# Mutating an antibody Fv against a HigA-family antidote protein

The target was a bacterial addiction module antidote protein of the HigA family.

Target sequence: MSKSSTTTNGPVNRLPPVHPGEVLREELKERGLTASALSRALDVPVTRVTDVLNGRRGVTADTALRLARFFGGSPQFWLNLQQSHDLKVAEAKAGDVIRKRVRPAA

Starting Fv, numbered sequentially along each chain: VH: QVQLVQSGAEVKKPGSSVKVSCKASGYSILFSIMNWVRQAPGQGLEWMGRVFPLMGNTDYAEKFKKRVTITADKSTSTAYMELSSLRSEDTAVYYCARQRILLKYFSYWGQGTLVTVSS VL: EIVLTQSPDFQSVTPKEKVTITCSANSAVENIYWYQQKPDQSPKLWVHGTSNLASGVPSRFSGSGSGTDFTLTINSLEAEDAATYYCHHMDDSLSTFGGGTKVEIK

Predicted structure:
Amino acid sequence: MSKSSTTTNGPVNRLPPVHPGEVLREELKERGLTASALSRALDVPVTRVTDVLNGRRGVTADTALRLARFFGGSPQFWLNLQQSHDLKVAEAKAGDVIRKRVRPAA
Amino acid sequence: QVQLVQSGAEVKKPGSSVKVSCKASGYSILFSIMNWVRQAPGQGLEWMGRVFPLMGNTDYAEKFKKRVTITADKSTSTAYMELSSLRSEDTAVYYCARQRILLKYFSYWGQGTLVTVSS
Amino acid sequence: EIVLTQSPDFQSVTPKEKVTITCSANSAVENIYWYQQKPDQSPKLWVHGTSNLASGVPSRFSGSGSGTDFTLTINSLEAEDAATYYCHHMDDSLSTFGGGTKVEIK
């Protein structure tokens, strides 16, 4: 074992923000399902699906409910992915400024 | 095609630790959940825990919670299971098993790694 | 915490006869999953979603059940069906296997 104990804070600590659309794209690929077919299954315009897949649109509660109904599981799964993405983006953009200017409450 | 290739068999002394690796190919380890399941000789399957690398969270069976650490390294596409304070009853075949994030079953399994704990 | 109890632990069955394996949960679950394991091999997904045969599984197998009681059936046992069968359930955090049912050819 390396004597260096330079451990990252876990497997995802240094990962760039991953948009929920990337997760959805992987699932469509595994199922052989097109964006058009998914939009019909979710009963939404195809642009709503393609915008999510390309990272131009976030997963809203309405989209999370539709995805959970179609794929199974909980809508919270999709909302948690969105929140994780948004926190990483915000941390990268303003994290240092926030730590400098905002004090923990006593 | 999905493939899970585990590290080779190990012989360990009681009180030591073992770290078993599971190299994944044919998919992104980041977008799946990696589970670890063991099987003592002549016994059934026993789930140990899992890691979801994208979210960074882990879940461990209560029995193993204080001794097991499950991690993943995206850069090498490899998941790891480390079990510490080994005892003779930890002698088992250890499997990694891929769970797609929206599914509730293990679609692919590694070949298994025999860990023998003997004095 | 879900506990799965399989019955019987062991069956020795004449070829072409019917095999029935039961899996009982301590509280209601939506679905049960079945795995087949032959000696010195990794388990293989056999039935998913209670009743859906995995790819390559012969039609002599069927899965059924709901609530707390689930069954895997082999209508006419073939030699290659000699194996141990495990039922399985997982929720959002924990995963549980039944104790297994070993099926041998008499």
């Amino acid at each position: 074992m390396s004597k260096s104990s330079t451990t990252t804070n876990g497997p995802v600590n240094r990962l760039p923000p991953v948009h929920p659309g990337e997760v959805l794209r992987e699932e469509l690929k595994e199922r052989g399902l097109t964006a058009s077919a998914l939009s019909r299954a979710l009963d939404v315009p195809v642009t709503r699906v393609t915008d999510v897949l390309n990272g131009r649109r976030g997963v809203t509660a309405d989209t999370a409910l539709r995805l959970a109904r179609f794929f199974g599981g909980s809508p919270q799964f999709w909302l948690n992915l969105q929140q994780s993405h948004d926190l990483k983006v915000a941390e990268a953009k303003a994290g240092d400024v926030i730590r400098k200017r905002v004090r923990p409450a006593a | 095609q999905v493939q899970l290739v585990q590290s080779g068999a190990e012989v360990k002394k009681p009180g030591s630790s073992v770290k078993v690796s599971c190299k994944a190919s044919g998919y992104s380890i980041l977008f799946s959940i990696m589970n670890w399941v063991r099987q003592a000789p002549g016994q059934g399957l026993e789930w140990m825990g899992r890691v979801f690398p994208l979210m960074g969270n882990t879940d461990y069976a209560e029995k193993f919670k204080k001794r097991v650490t499950i991690t993943a390294d995206k850069s090498t596409s490899t998941a790891y299971m480390e079990l510490s304070s080994l005892r003779s009853e930890d002698t088992a075949v250890y499997y990694c098993a891929r769970q797609r994030i929206l599914l509730k079953y293990f679609s692919y399994w590694g070949q298994g790694t025999l860990v023998t704990v003997s004095s | 915490e879900i506990v799965l109890t399989q019955s019987p632990d062991f069956q020795s069955v004449t070829p072409k006869e019917k095999v029935t394996i039961t899996c009982s949960a301590n509280s209601a679950v939506e679905n049960i999953y079945w795995y087949q394991q032959k000696p010195d091999q990794s388990p293989k997904l056999w039935v998913h979603g209670t009743s859906n045969l995995a790819s390559g599984v012969p039609s002599r197998f069927s899965g059924s059940g709901s609530g707390t009681d689930f069954t895997l059936t082999i209508n006419s046992l073939e030699a290659e069906d000699a194996a141990t069968y495990y039922c399985h359930h997982m929720d959002d955090s924990l995963s549980t296997f039944g104790g297994g049912t070993k099926v041998e050819i008499k």

All structures and binding effects described here came from computation, not measurement.

## Step 1: Phe31Ser/Phe52Leu/Met55Glu

Heavy-chain Phe31 lay against target Val18, Glu22, Val23 and Glu26, Phe52 against Phe77, and Met55 against Asn80, Leu81 and Ser84. Replacing all three was predicted to diminish binding severely. No reliable pose emerged; stripping away so much hydrophobic surface was a plausible cause.

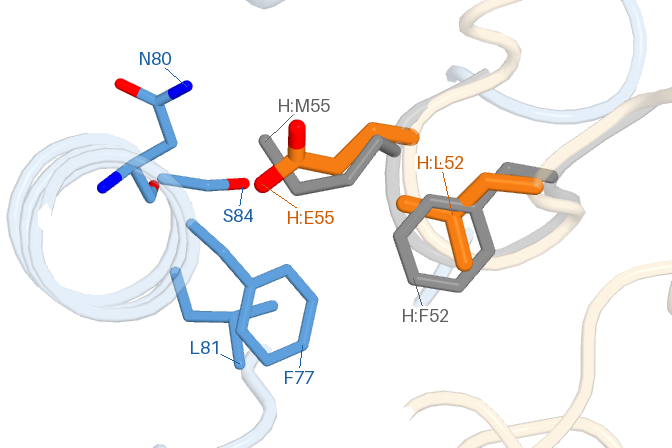
Heavy-chain Met55Glu and Phe52Leu near target Phe77, Asn80, Leu81 and Ser84, with old side chains gray, new ones orange and target residues blue. Throughout, dashed lines are the polar contacts of just the one model drawn; the text counts only contacts that most of the models share.

## Step 2: Arg98Ser/Leu102Ile

Heavy-chain Arg98 formed a salt bridge with target Glu30, while Leu102 nestled among target Glu27, Phe71, Phe77 and Trp78. The mutant ranked worse than the starting design. Isoleucine kept those neighbors, but serine found no partner, and the shifted binder lost its Leu30 contact with target Leu15. The broken bridge was a likely contributor, though neither mutation was tested alone.

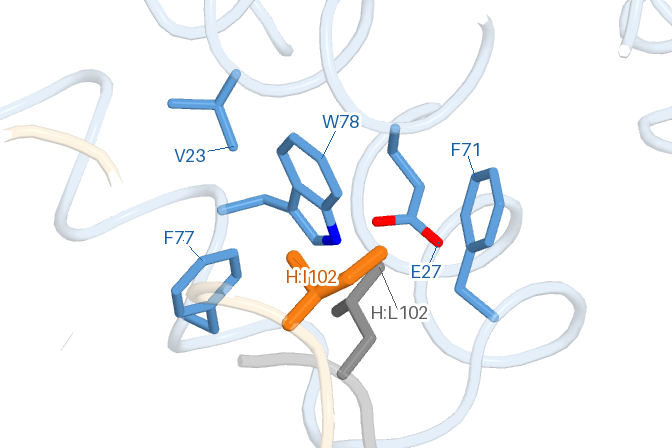
Heavy-chain Leu102Ile among target Glu27, Phe71, Phe77 and Trp78.

## Step 3: Phe31Trp

Heavy-chain Phe31, spanning target Val18, Glu22, Val23 and Glu26, received a larger ring. This was predicted to be deleterious. Tryptophan missed Val18 and the pose moved, separating heavy-chain Leu54 from target Leu81 and Arg98 from Glu30. New hydrogen bonds between light-chain Asp92 and target Ser74 apparently could not compensate.

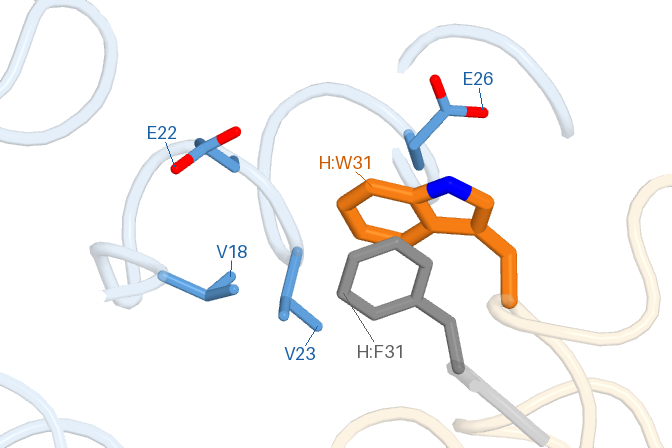
Heavy-chain Phe31Trp beside target Val18, Glu22, Val23 and Glu26.

## Step 4: Leu54Val/Met55Leu/Arg100Gly

Heavy-chain Leu54 touched target Val18 and Leu81, Met55 covered Asn80, Leu81 and Ser84, and Arg100 formed salt bridges with Glu27 and Glu30. By the model, the triple mutant was less likely to bind. In a shifted pose, Val54 lost Val18, Leu55 lost Ser84, and glycine only grazed the glutamates. Heavy-chain Phe31 also left Val18, so the cost may have been shared.

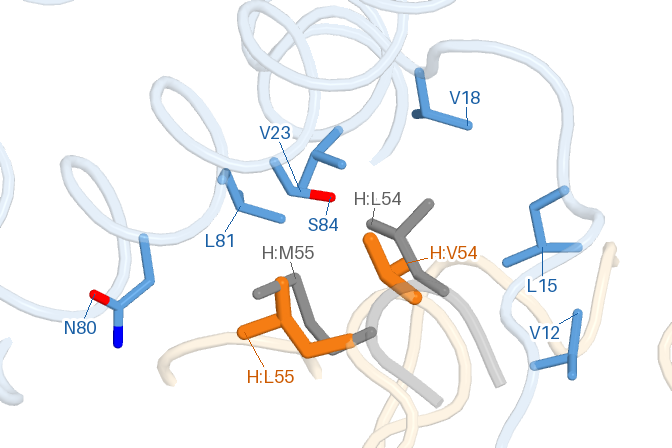
Heavy-chain Met55Leu and Leu54Val near target Val18, Asn80, Leu81 and Ser84.

## Step 5: Leu54Tyr

Tyrosine replaced heavy-chain Leu54 between target Val18 and Leu81, and the design ranked worse. The ring kept both contacts and hydrogen-bonded to the Val18 backbone. Its bulk probably displaced the binder, however, since heavy-chain Phe31 lost target Glu26 and Phe52 lost Phe77.

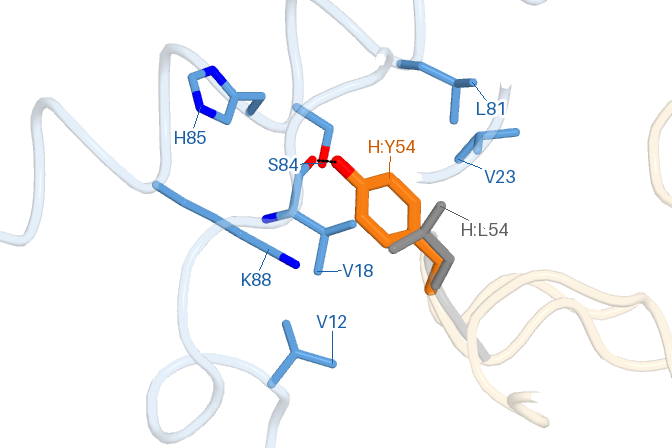
Heavy-chain Leu54Tyr with target Val18, Leu81 and surrounding residues.

## Step 6: Leu54Val/Gly56Glu/Thr58Ile

In heavy-chain CDR-H2, Leu54 contacted target Val18 and Leu81, whereas Gly56 and Thr58 had no stable partners. The combination was predicted to boost binding and became the incumbent.

Glu56 formed a salt bridge with target Lys88, hydrogen-bonded to the Leu15 backbone and rested against Val12 and Asn13. As the pose adjusted, Val54 kept only Val18, Ile58 brushed target Thr7, and heavy-chain Met55 lost Ser84. Glutamate's new interactions offered the likeliest explanation, although its effect was not isolated.

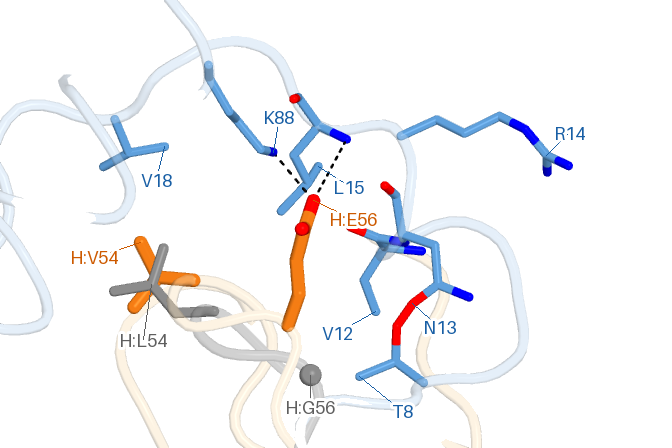
Heavy-chain Leu54Val and Gly56Glu with target Val12, Asn13, Leu15, Val18 and Lys88.

## Step 7: Phe52Met/Asn57Ile

Heavy-chain Phe52 leaned on target Phe77, and Asn57 hydrogen-bonded to target Ser4. Mutating both was predicted to be neutral, so the incumbent stayed. Methionine scarcely reached Phe77, while isoleucine met target Thr6. Added contacts from heavy-chain Val54 to Leu81 and Thr71 to Pro11 may have balanced the losses.

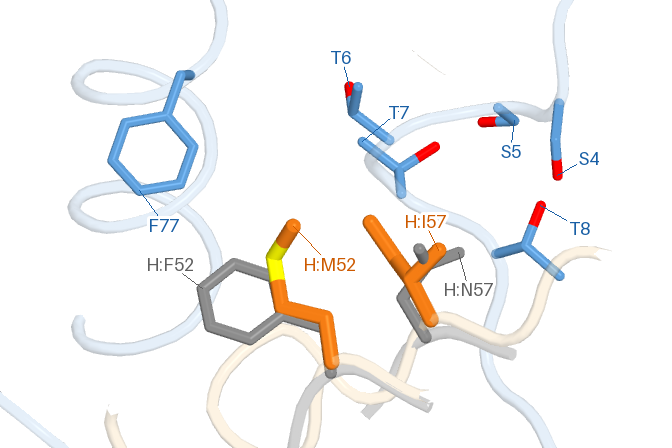
Heavy-chain Asn57Ile and Phe52Met near target Ser4, Thr6 and Phe77.

## Step 8: Phe31Gln/Ile101Leu

Heavy-chain Phe31 still covered target Val18, Glu22, Val23 and Glu26, and Ile101 touched Val23 and Phe77. This pair of mutations ranked far worse. Leucine preserved isoleucine's contacts, but glutamine retained only Glu26, suggesting that a polar amide could not replace a phenyl ring against the valines.

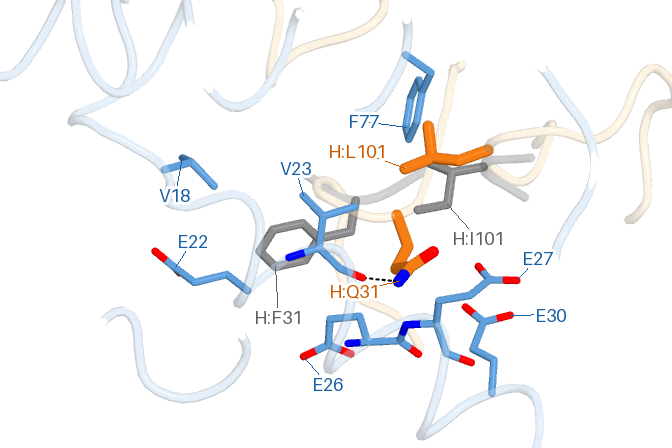
Heavy-chain Phe31Gln and Ile101Leu with target Val18, Val23, Glu26 and Phe77.

## Step 9: Asn57Ile

Heavy-chain Asn57, the hydrogen-bond partner of target Ser4, was now mutated alone. Predicted binding was essentially unchanged, and asparagine was retained. The pose shifted and isoleucine merely skimmed target Thr6, implying that the hydrogen bond was worth little.

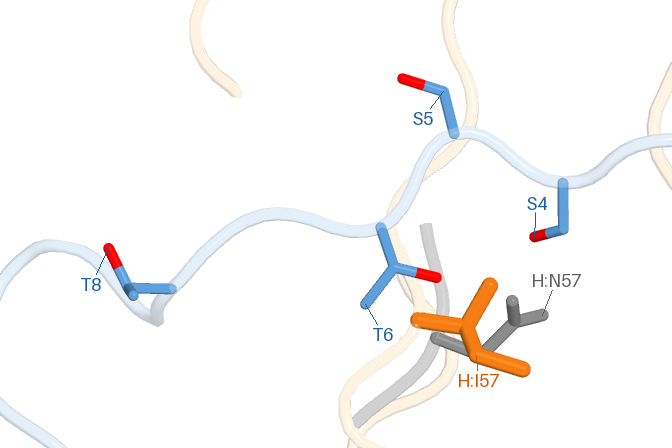
Heavy-chain Asn57Ile beside target Ser4, Ser5, Thr6 and Thr8.

## Step 10: Tyr27Asn/Leu102Trp

Heavy-chain Tyr27 had no persistent contact, while Leu102 sat against target Glu27, Phe71 and Phe77. Together the mutations were predicted to diminish binding. Yet Asn27 hydrogen-bonded to target Glu26 and Glu30, and tryptophan additionally reached Gly72, Gly73 and Trp78. Heavy-chain Leu30 replaced Phe31 on target Val18, but the contacts gave no clear explanation.

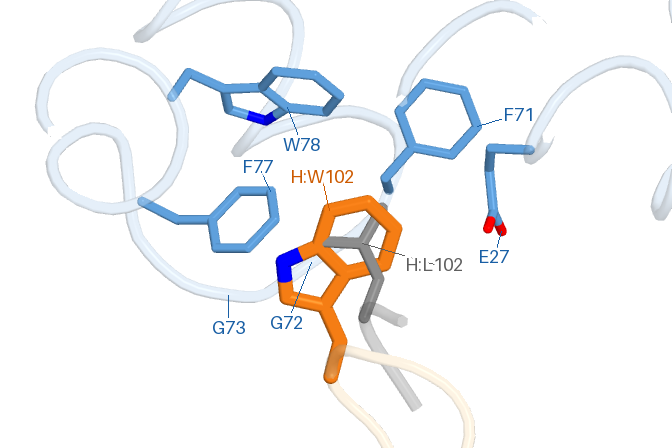
Heavy-chain Leu102Trp among target Glu27, Phe71, Gly72, Gly73, Phe77 and Trp78.

## Step 11: Arg100Thr

Heavy-chain Arg100 paired with target Glu27 and Glu30, close to the like-charged Arg31. Threonine made the design much less likely to bind, by the model. It touched only Glu30, and the pose moved. Lost charge pairing may have contributed, but so may the way a β-branched residue shaped the loop.

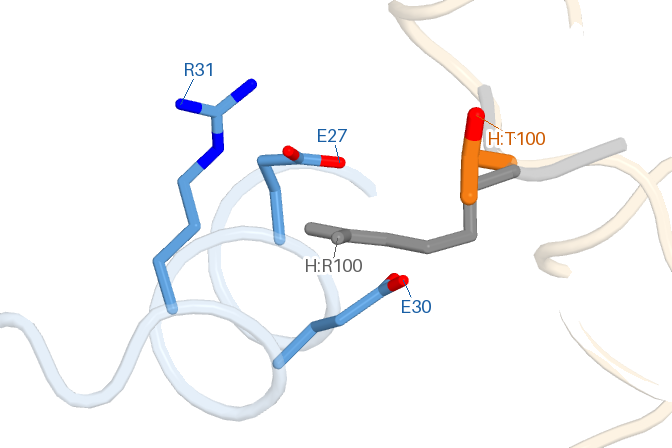
Heavy-chain Arg100Thr facing target Glu27, Glu30 and Arg31.

## Step 12: Ile58Asn/Asp59Glu

Heavy-chain Ile58 lightly touched target Thr7, and Asp59 hydrogen-bonded to Ser4. The variant ranked about level with the incumbent and was not kept. Neither new residue held a contact, again suggesting that the target's N-terminal tail contributed little.

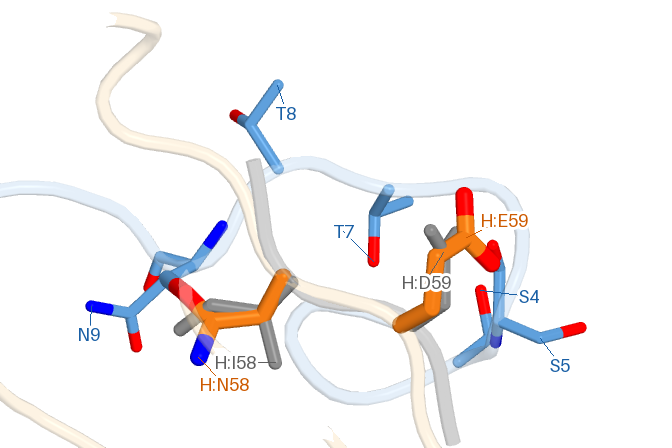
Heavy-chain Ile58Asn and Asp59Glu near target Ser4 and Thr7.

## Step 13: Phe52Met/Met55Leu

Heavy-chain Phe52 met target Phe77, and Met55 met Asn80 and Leu81. The double mutation was predicted to be beneficial and was carried forward. Met52 hardly touched Phe77, but Leu55 took up that ring while keeping Asn80 and Leu81, and heavy-chain Val54 regained Leu81. Each mutation had appeared before in other company without a gain, so they may have repacked this hydrophobic patch jointly.

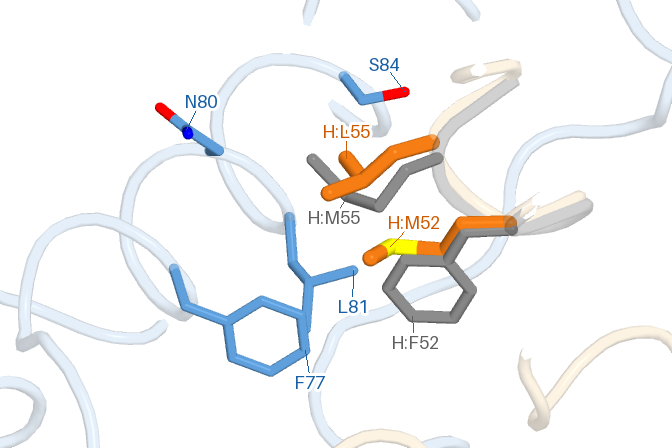
Heavy-chain Met55Leu and Phe52Met with target Phe77, Asn80, Leu81 and Ser84.

## Step 14: Pro53Leu

Heavy-chain Pro53 made only glancing contact with target Val12 and Leu15. With leucine there, the design ranked better and became the incumbent. Leu53 settled against Leu15, which heavy-chain Leu30 gave up. The longer side chain probably covered this hydrophobic residue better, though removing proline could also have relaxed the loop.

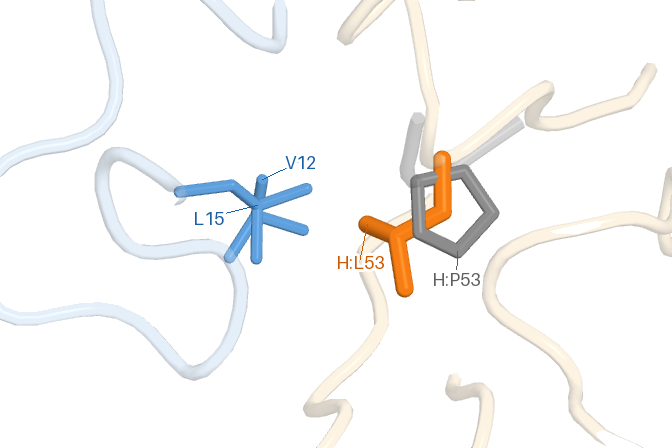
Heavy-chain Pro53Leu beside target Val12 and Leu15.

## Step 15: Leu55Arg/Arg100Thr

Heavy-chain Leu55 covered target Phe77, Asn80 and Leu81, while Arg100 bridged Glu27 and Glu30. Changing both was predicted to be strongly deleterious. Arg55 kept only Leu81, and Thr100 hydrogen-bonded to Glu27 and touched Glu30. In the altered pose, heavy-chain Phe31 lost target Val23, and Leu53 ceded Leu15 to heavy-chain Leu30. Threonine had already been costly alone, and a charge on the hydrophobic patch probably did not help.

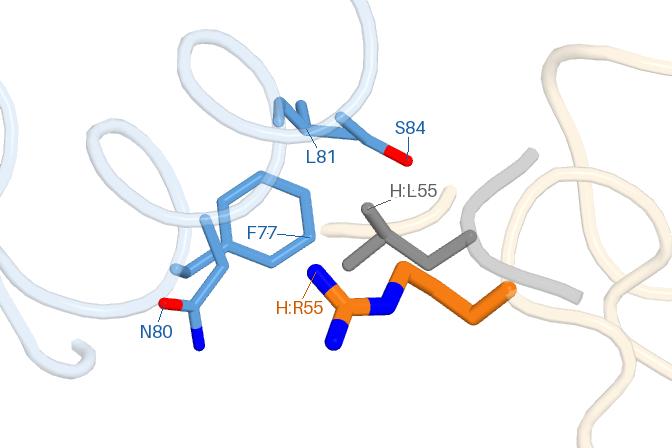
Heavy-chain Leu55Arg near target Phe77, Asn80, Leu81 and Ser84.

## Step 16: Leu30Tyr

Heavy-chain Leu30, resting on target Val18, became tyrosine. The model judged binding less likely. Tyrosine kept Val18, added target Leu15 and hydrogen-bonded to the Pro16 backbone, so the contacts did not account for the decline.

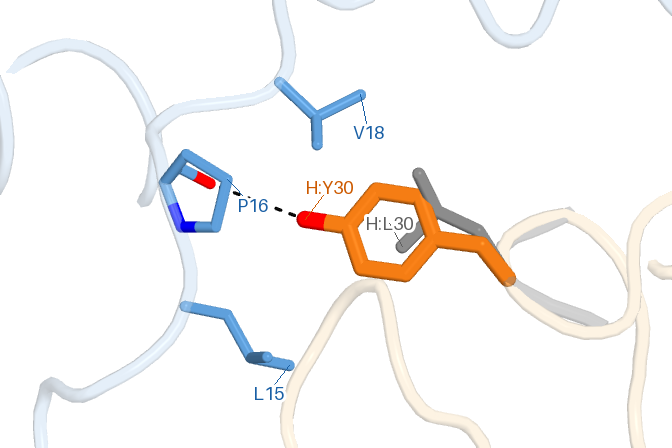
Heavy-chain Leu30Tyr with target Leu15, Pro16 and Val18.

## Step 17: Leu53Phe/Arg98Tyr/Leu102Tyr

Aromatics replaced heavy-chain Leu53 on target Leu15, Arg98 on Glu30, and Leu102 among Glu27, Phe71, Phe77 and Trp78. The result ranked far worse. Phe53 and Tyr98 were left without partners, while Tyr102 lost Glu27 but reached target Gly72 and Gly73 and hydrogen-bonded to Trp78. The rings may have forced the accompanying shift, which pulled heavy-chain Phe31 off Val18 and Glu22, and Val54 off Val18.

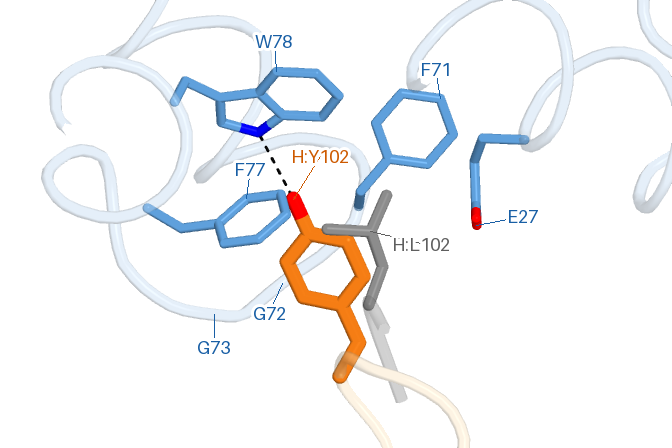
Heavy-chain Leu102Tyr among target Glu27, Phe71, Phe77 and Trp78.

## Step 18: Arg100Gly/Ser107Asp

Heavy-chain Arg100 bridged target Glu27 and Glu30, whereas Ser107 made no lasting contact. The pair was predicted to be neutral, leaving the incumbent in place. The pose shifted and neither new residue engaged the target, so the contacts left this tolerance unexplained. Glycine's flexibility, relief of repulsion from target Arg31, or an indirect effect of Asp107 might have offset the lost bridges.

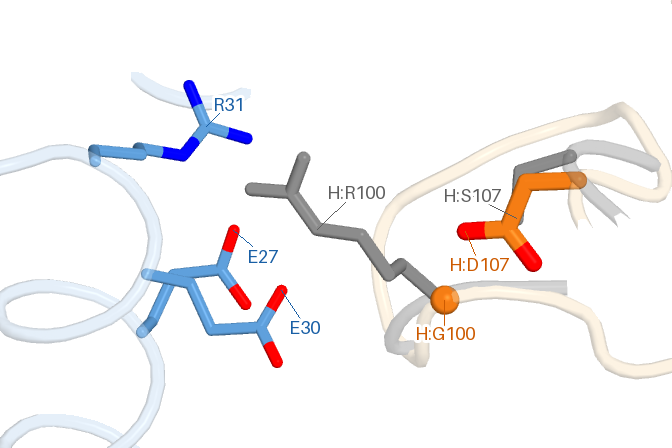
Heavy-chain Arg100Gly and Ser107Asp with target Glu27, Glu30 and Arg31.

## The final design: Phe52Met/Pro53Leu/Leu54Val/Met55Leu/Gly56Glu/Thr58Ile

The best design combined the heavy-chain mutations of steps 6, 13 and 14. It ranked far better than the start, with a confidently predicted interface.

Final sequence: VH: QVQLVQSGAEVKKPGSSVKVSCKASGYSILFSIMNWVRQAPGQGLEWMGRVMLVLENIDYAEKFKKRVTITADKSTSTAYMELSSLRSEDTAVYYCARQRILLKYFSYWGQGTLVTVSS VL: EIVLTQSPDFQSVTPKEKVTITCSANSAVENIYWYQQKPDQSPKLWVHGTSNLASGVPSRFSGSGSGTDFTLTINSLEAEDAATYYCHHMDDSLSTFGGGTKVEIK

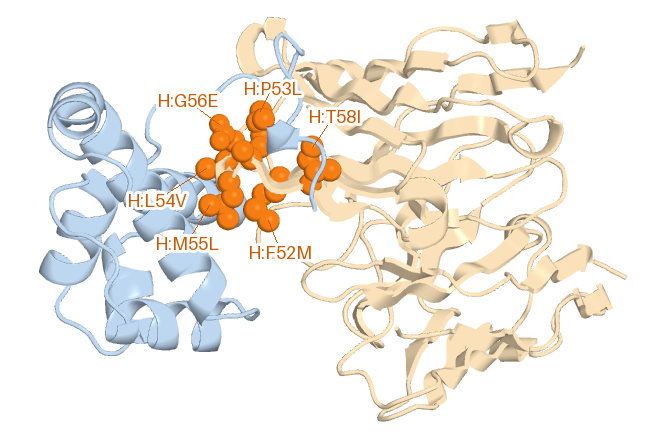
The final complex, with the target pale blue, the binder pale orange and side chains differing from the start as orange spheres.

## What this target wants from a binder

The predictions favored closely fitted hydrophobic side chains on the heavy chain: Phe31 over target Val18 and Val23, Ile101 on Phe77, and Leu102 against Phe71, Phe77 and Trp78. In CDR-H2 they favored aliphatic residues, with Leu53 on target Leu15, Val54 on Val18 and Leu81, and Leu55, accompanied by Met52, on Phe77 and Leu81.

Complementary charges completed the modelled interface: heavy-chain Glu56 opposite target Lys88, Arg98 opposite Glu30, and Arg100 opposite Glu27 and Glu30. Arg100 was not indispensable, since glycine was tolerated alongside Asp107, and heavy-chain positions 57 to 59 seemed permissive.

The predictions disfavored threonine at heavy-chain position 100, combinations placing polar residues at 31 or 55, and designs with larger aromatics at 30, 31, 54 or 102, even when these added hydrogen bonds.